# Fitting a nanobody to an ANTAR domain-containing protein

The binder covers one face of a helix and the loops beside it, a surface with many charged side chains. The target is an ANTAR domain-containing protein from a Rhodospirillales bacterium, and the binder is a 124-residue nanobody.

Target sequence: MKIMLVSCSPNGGETLESLLTQEGYQVAGSFSEDDDLLRETEACRPDAIIIETPGPSRGLLAKINEIKENMPRPVAMFSECRETEKIQAAIGAGVNYLLPTWESRDQLGPTIDQAVALFNETSKLRKERDRATTALAERKSVDRAKGIIMKQRGLDEDAAYSFMRQTAMNRNIRVGQLATSIIEAEKLLG

Starting binder: QVQLVESGGSLVQPGGSLRLSCAASGRTSSILEVGWFRQAPGKEREFVAAIFWSGGGTNYADSAKGRFTLSRDNTKNTVYLQMNSLKPDDTAVYYCAADGLDGGDIGNEDDAYWGQGTQVTVSS

Folding the sequences together gives this model.
């Protein structure tokens, strides 16, 4: 498993890097909050990102959010911050699992596994939401196109939908694609 | 990197059954979702079914609902597509695809991992 390490304290990154290596992880790179973390993530393509910081700065959270938006990865954070607002900001920026400290090698494996599990569950929920939203938008377009066909051809609802399905089949396209074309054609004529 | 290998495609009579396999290797821990697509001659590739690698969340195209069933075996890193009540219209090359950490969505050809395909032919 390839790890990208971000350390925001003196010498902390060296100790954590040694523990990760002893546990059998490949440390692909060790960086600070001042580095271009998105660029480094793209270059090394880690399986997970580990961040050690006394408290997450707004600049660090902005960079974590940039990774979330452009090249999402599981993120585990070790921080002494206990402020609810800062913890919520870290989670919102894309930190999947946050612990106050790491004190033994026995916790690194479980921590990484939990960050990965939470990342995967969040990614699944996002994909399901996006697909449901797309399906709803397509149904709305089909309903609108069906209404146009009913008016233009004097068909009832079932007949208009049957016409649309047959036309889509004959053109070797999905009914939703046909619906979009019907709507755009009606805009041009009308 | 992830490699996908499909198997199980063959010639069957209408009404018959087949089970396709998609075996994954390499960085399989990076996989989020695995799906099946198919492409008949002269047609665009179309979605058939997908399942999340961690479990739960199956999704089927309308043409597959009630006839096809997805399952997975994490001990073998394999996803199965059980196809029942096969019709001549199901004749196609069936492709397995996966996405995850390095891929965005299995519908996005630029970012997904694809297998080589397995031929399914349904003819009387």
């Amino acid at each position: 498993m390839k790890i990208m390490l971000v350390s925001c304290s003196p010498n902390g990154g060296e100790t954590l890097e040694s523990l990760l290596t002893q546990e059998g992880y490949q440390v692909a790179g060790s960086f600070s909050e001042d580095d271009d973390l998105l660029r480094e993530t793209e270059a090394c393509r880690p399986d997970a990102i580990i961040i050690e910081t006394p408290g997450p700065s707004r600049g660090l959270l902005a960079k974590i959010n940039e990774i979330k938006e452009n090249m999402p990865r599981p993120v585990a954070m070790f921080s002494e911050c206990r402020e609810t607002e800062k913890i919520q900001a870290a989670i919102g920026a894309g930190v999947n699992y946050l612990l106050p400290t790491w004190e033994s090698r026995d916790q690194l494996g479980p921590t990484i596994d939990q960050a990965v599990a939470l990342f995967n569950e969040t990614s699944k929920l996002r994909k399901e939401r996006d697909r449901a939203t797309t399906a709803l938008a397509e149904r709305k377009s089909v309903d609108r196109a069906k209404g146009i066909i009913m008016k233009q051809r004097g068909l009832d609802e079932d007949a208009a939908y049957s016409f649309m399905r047959q036309t889509a089949m004959n053109r070797n396209i999905r009914v939703g694609q046909l619906a979009t074309s019907i709507i755009e054609a009606e805009k041009l004529l009308g | 990197q992830v490699q996908l290998v499909e198997s199980g495609g063959s010639l069957v009579q209408p009404g018959g059954s087949l089970r396709l396999s998609c075996a994954a290797s390499g960085r399989t821990s990076s996989i989020l979702e695995v799906g099946w697509f198919r492409q008949a001659p002269g047609k665009e590739r179309e979605f058939v079914a997908a399942i999340f690698w961690s479990g739960g969340g199956t999704n089927y195209a309308d043409s597959a609902k009630g006839r096809f069933t997805l399952s997975r075996d994490n001990t073998k890193n394999t996803v199965y597509l059980q196809m029942n009540s096969l019709k001549p219209d199901d004749t196609a090359v069936y492709y397995c695809a996966a996405d995850g950490l390095d891929g965005g969505d299995i519908g996005n050809e630029d970012d997904a991992y694809w297998g080589q395909g397995t031929q399914v032919t349904v003819s009387s």

All structures and binding outcomes here are computed predictions, not measurements. Numbering runs sequentially along each chain rather than by an antibody scheme, and residues belong to the binder unless marked as the target's. Each round modifies the running best, initially the starting binder.

## CDR2 and CDR3 across the helix and loops

Problem 1. F52 in CDR2 rests against target K124, K127 and E128, while D102 in CDR3 forms salt bridges with target R45 and R73. Is F52Y/D102I predicted to weaken or strengthen the association?

Solution. It weakens it greatly, and no reliable pose emerges. Losing the salt bridges may be responsible, but the substitutions cannot be separated.

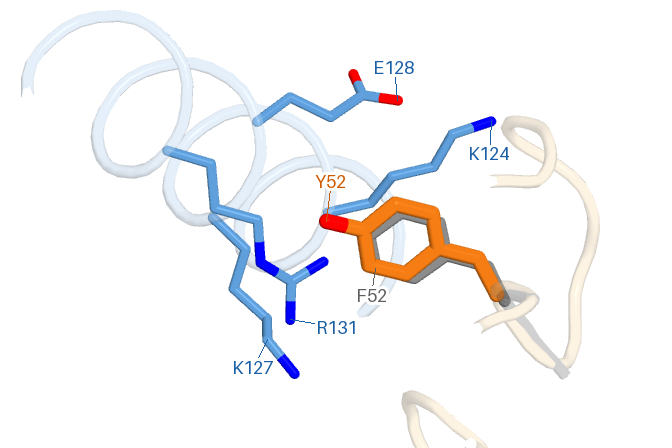
F52Y beside target K124, K127, E128 and R131, with the old side chain gray, the new one orange and target residues blue. The close-ups each come from a single predicted structure, whose polar contacts are dashed; the discussion ignores those that don't recur across predictions.

Problem 2. F52 lies on the helix, and D105 in CDR3 pairs with target R131. Does F52L/D105G hurt predicted binding?

Solution. Yes, badly, leaving the binder's placement uncertain. The missing aromatic ring, the missing charge or both could be the cause.

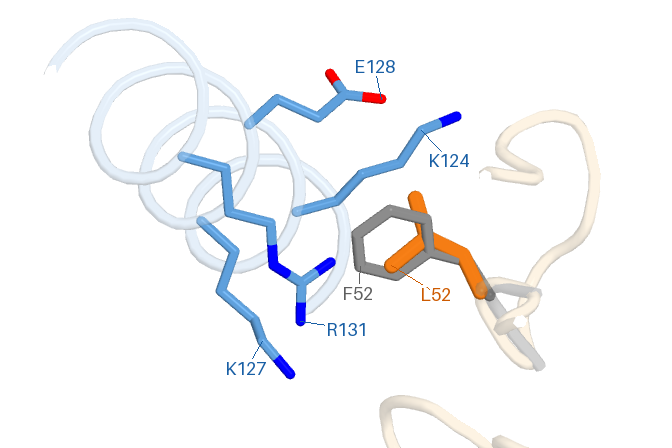
F52L near target K124, K127, E128 and R131.

Problem 3. G104 in CDR3 grazes target K127. Is the effect of G104K on computed affinity positive, negative or null?

Solution. Negative. The binder sits differently, and K104 finds no lasting partner. The loop may have trouble accommodating a side chain here.

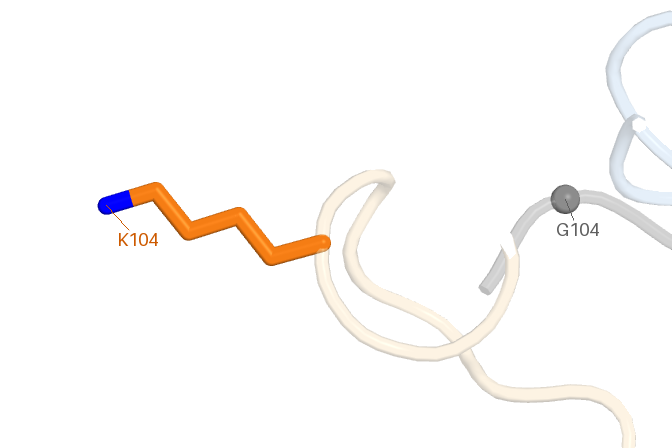
G104K, with no target residue near enough to draw.

Problem 4. In CDR3, D99 pairs with target K127, and D102 with target R45 and R73. Does D99N/D102N send predicted binding up or down, or leave it flat?

Solution. Down. Both asparagines only brush the target, and the pose shifts. R27 loses its salt bridge to target D47, although D111 gains one to target R45. Because asparagine resembles aspartate in shape, charge probably matters at one or both positions.

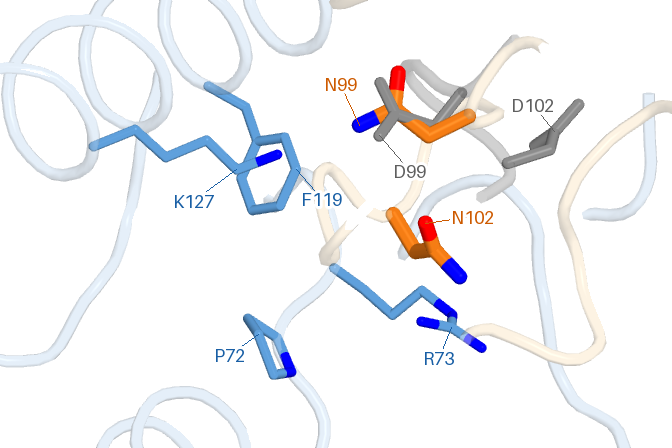
D99N/D102N with target P72, R73, F119 and K127.

Problem 5. G56 in CDR2 skims target K124, and D102 bridges target R45 and R73. What does G56S/D102G do to modelled affinity?

Solution. It lowers it. S56 hydrogen-bonds to target K124, but G102 makes only glancing contacts and L101 loses its backbone hydrogen bond to target R73. The CDR3 losses seem to outweigh the gains.

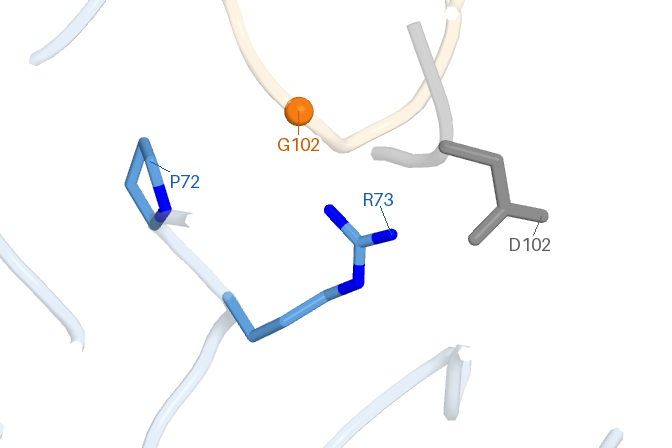
D102G beside target P72 and R73.

Problem 6. I106 in CDR3 lightly contacts target R131. Would I106M be expected to outcompete the running best?

Solution. No, plausibly it would lose. M106 lies against target R165 in a different pose, which does not itself explain the loss.

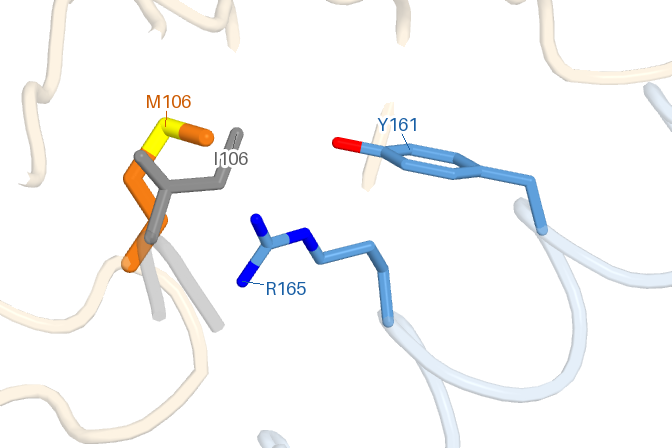
I106M with target Y161 and R165.

## CDR1 and the neighbouring binder loops

Problem 7. L32 in CDR1 nestles against target N120, S123 and K127. Does L32S weaken or strengthen the modelled association?

Solution. It weakens it sharply, with no dependable pose. Serine is probably too small and polar to replace leucine against the helix.

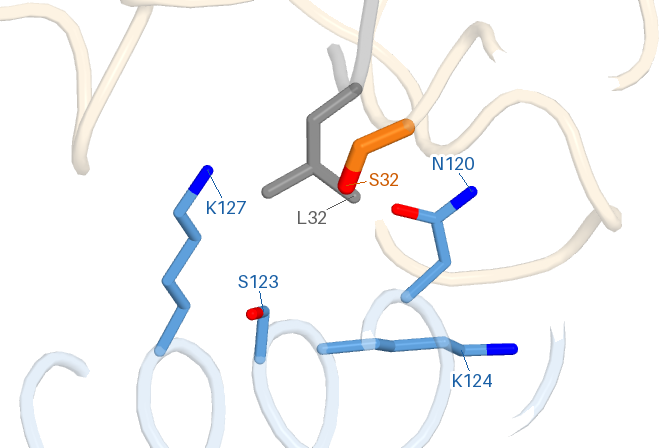
L32S among target N120, S123, K124 and K127.

Problem 8. R27 in CDR1 forms a salt bridge with target D47. Is R27L predicted to hurt binding?

Solution. Yes, severely, and the binder cannot be placed with confidence. Leucine cannot pair with a carboxylate, which suggests that this bridge helps anchor CDR1.

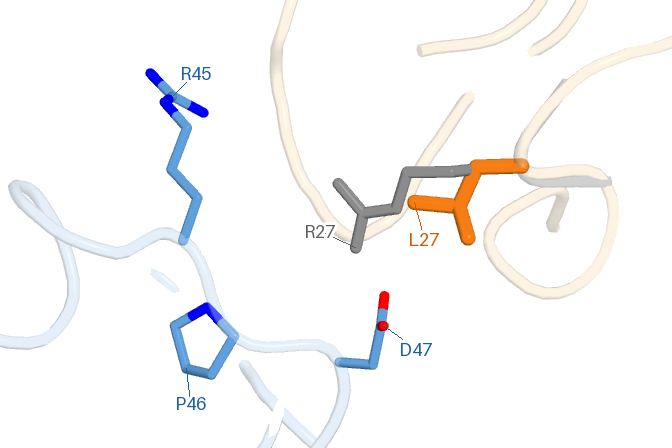
R27L near target R45, P46 and D47.

Problem 9. E33 in CDR1 bridges target K127 and R131, as D102 does target R45 and R73. Is the predicted effect of E33D/D102Y positive, negative or null?

Solution. Strongly negative, with no convincing complex. Aspartate shortens one side chain's reach and tyrosine removes the other's charge; either might do the damage.

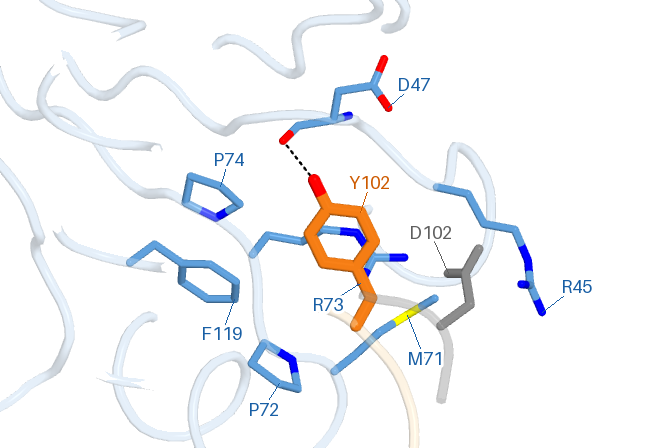
D102Y with nearby target residues, including R45, R73 and F119.

Problem 10. L101 in CDR3 sits against target D47, R73, P74 and F119, with a backbone hydrogen bond to that arginine. Up, down or flat: how does L101V affect computed binding?

Solution. Far down, and the pose becomes uncertain. Valine is also hydrophobic, but it is shorter and branches nearer the backbone, so it probably fills the site poorly.

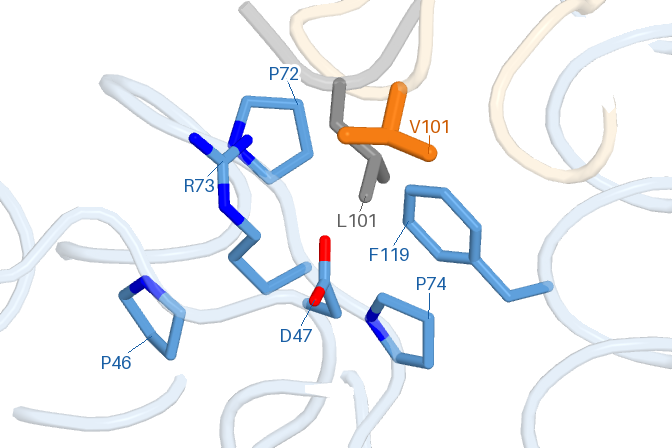
L101V among target residues including D47, R73, P74 and F119.

Problem 11. E33 pairs with target K127 and R131, and the backbone of G55 in CDR2 hydrogen-bonds to target K124. What does E33Y/G55N do to predicted affinity?

Solution. It lowers it greatly, yielding no trustworthy pose. The lost charge is a likely cause, though asparagine may contribute.

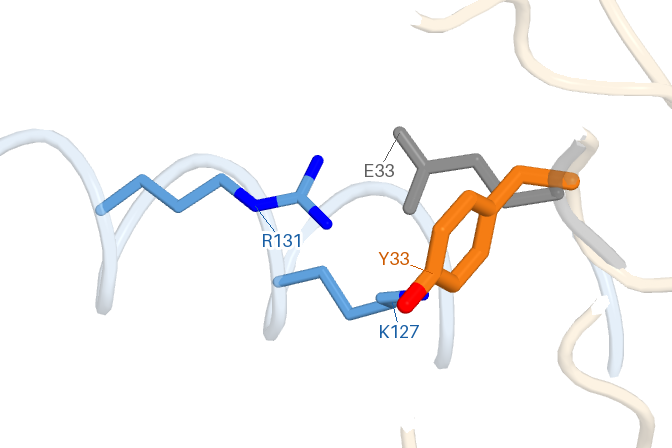
E33Y beside target K127 and R131.

Problem 12. E33L changes only the glutamate bridging target K127 and R131. Would this variant be expected to outcompete the running best?

Solution. No, plausibly it would lose by a wide margin. No clear binding mode appears. This lone substitution supports the idea that these basic neighbours need an acidic partner.

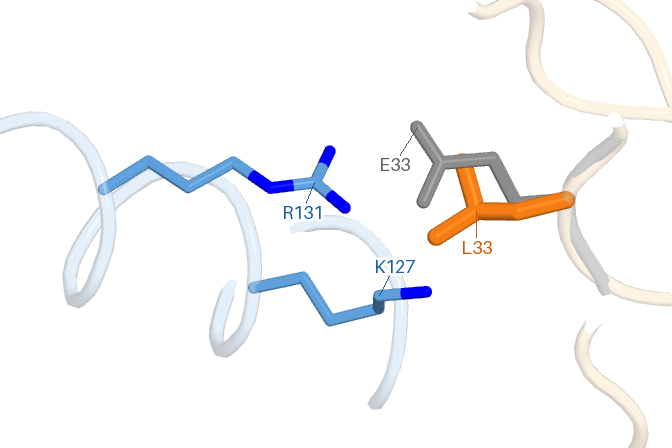
E33L beside target K127 and R131.

## The CDR3 loop

Problem 13. G104 makes only faint contact with target K127. Does G104D weaken or strengthen the predicted association?

Solution. It weakens it greatly, and no pose is reliable. Since both lysine and aspartate lose here, glycine's small size or backbone freedom probably matters more than charge.

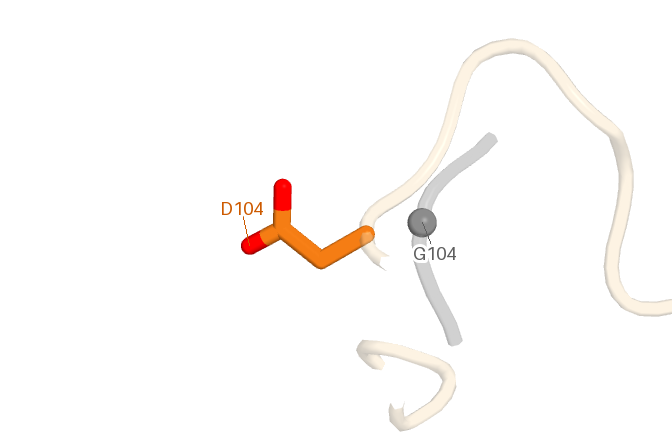
G104D, with no target residue within drawing distance.

Problem 14. G107 has no lasting contact with the target. Does G107D hurt modelled binding?

Solution. No, it helps, and G107D joins the running best. D107 lies against target R131 and takes over the salt bridge from D105. Elsewhere, S29 gains a hydrogen bond to target D47, and the G56 backbone gains one to target K124. Position 107 may present a carboxylate to the arginine at a better angle.

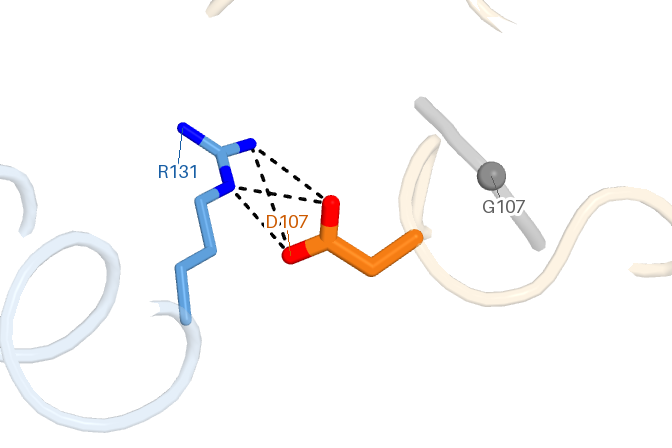
G107D beside target R131.

Problem 15. In the running best, D102 pairs with target R73. Is the effect of D102L on expected affinity positive, negative or null?

Solution. Strongly negative. L102 rests on target R73 and makes a backbone hydrogen bond to it, but the pose shifts and the new bonds from S29 and G56 disappear. Packing apparently cannot replace charge here, consistent with every earlier D102 variant.

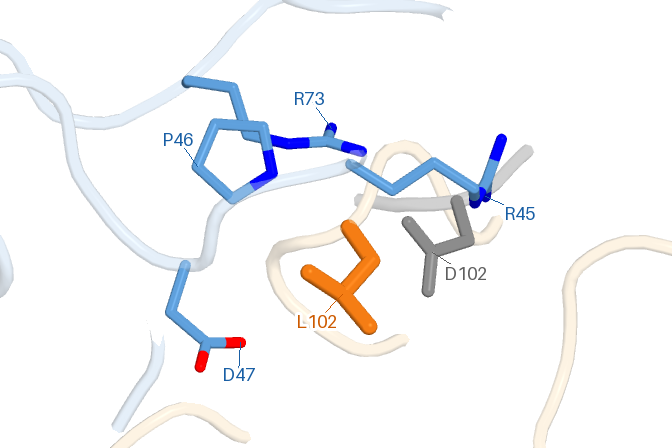
D102L near target R45, P46, D47 and R73.

## The rim of the interface

Problem 16. In CDR2, S54 grazes target N120, and G55 now lacks a steady partner. Up, down or flat: where does S54H/G55Q take predicted binding?

Solution. Up, and both substitutions enter the running best. H54 leans on target N120, while Q55 hydrogen-bonds to that residue's backbone and lies against target N120 and K124. G56 loses its hydrogen bond, but fuller coverage of the helix probably compensates. Neither substitution can be credited alone.

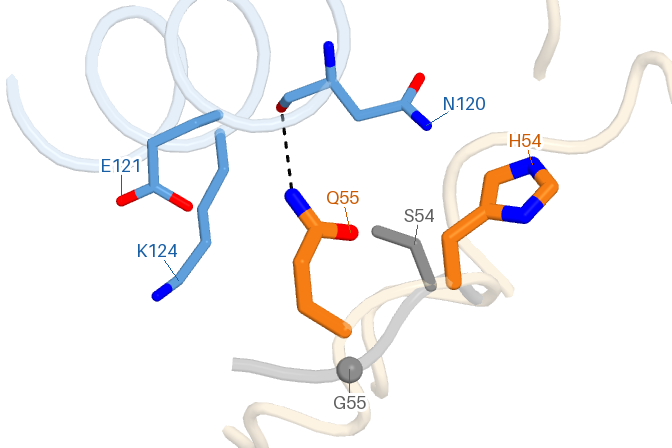
S54H/G55Q with target N120, E121 and K124.

Problem 17. S30 in CDR1 has no stable contact, and I106 brushes target K127 and R131. What does S30Y/I106T do to computed affinity?

Solution. It lowers it. Y30 meets target D47 and T106 hydrogen-bonds to target K127, while R27 loses a hydrogen bond to the backbone of target P46. These contacts do not clearly explain the decline.

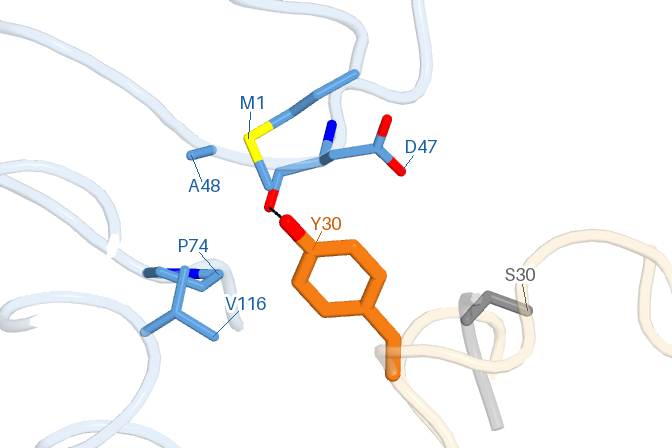
S30Y near target M1, D47, A48, P74 and V116.

Problem 18. Q55 contacts target N120 and K124. Would Q55K be expected to outcompete the running best?

Solution. No, plausibly it would lose heavily, and its placement is uncertain. Lysine may be repelled by target K124 and fail to reproduce glutamine's hydrogen bond.

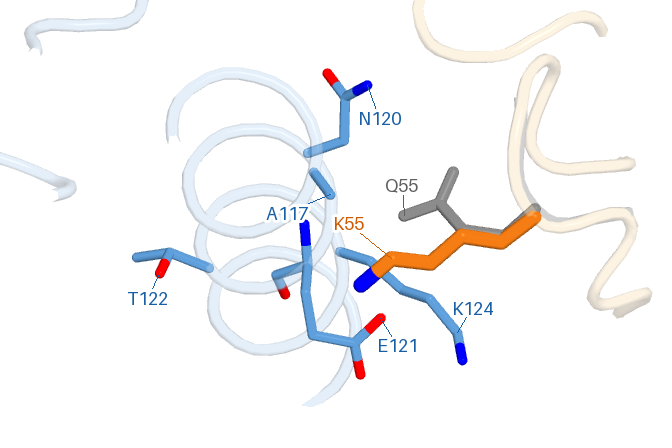
Q55K among target residues including N120, E121 and K124.

## The whole interface

The overall best carries S54H/G55Q/G107D and is predicted to bind far better than the start, with moderate confidence in its interface.

Final binder: QVQLVESGGSLVQPGGSLRLSCAASGRTSSILEVGWFRQAPGKEREFVAAIFWHQGGTNYADSAKGRFTLSRDNTKNTVYLQMNSLKPDDTAVYYCAADGLDGGDIDNEDDAYWGQGTQVTVSS

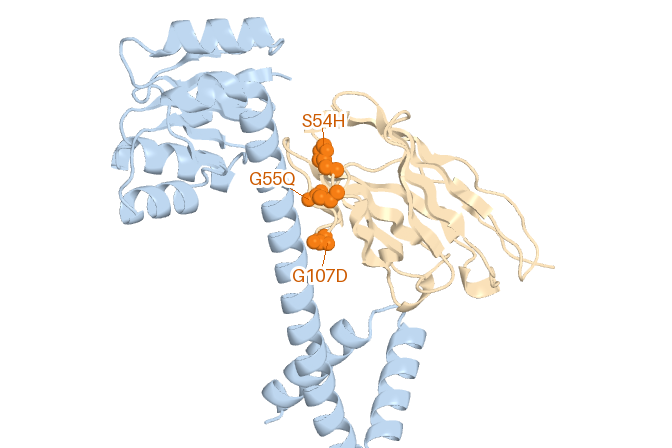
The final complex, with the target pale blue, the binder pale orange and the substituted side chains as orange spheres.

The predictions favor acidic side chains facing the target's basic ones: E33, D99 and D107 at the patch formed by target K127 and R131, and D102 at target R45 and R73. R27 supplies the opposite pairing with target D47. They also favor leucines at 32 and 101, both finally against target F119, with F52 on the helix and the H54/Q55 pair at target N120.

They argue against neutralizing R27, E33 or D102, shortening either leucine, or putting lysine at 55 or either charge at 104. Placement appears to matter as much as chemistry, since replacing glycine with aspartate helps predicted binding at 107 and badly hurts it at 104.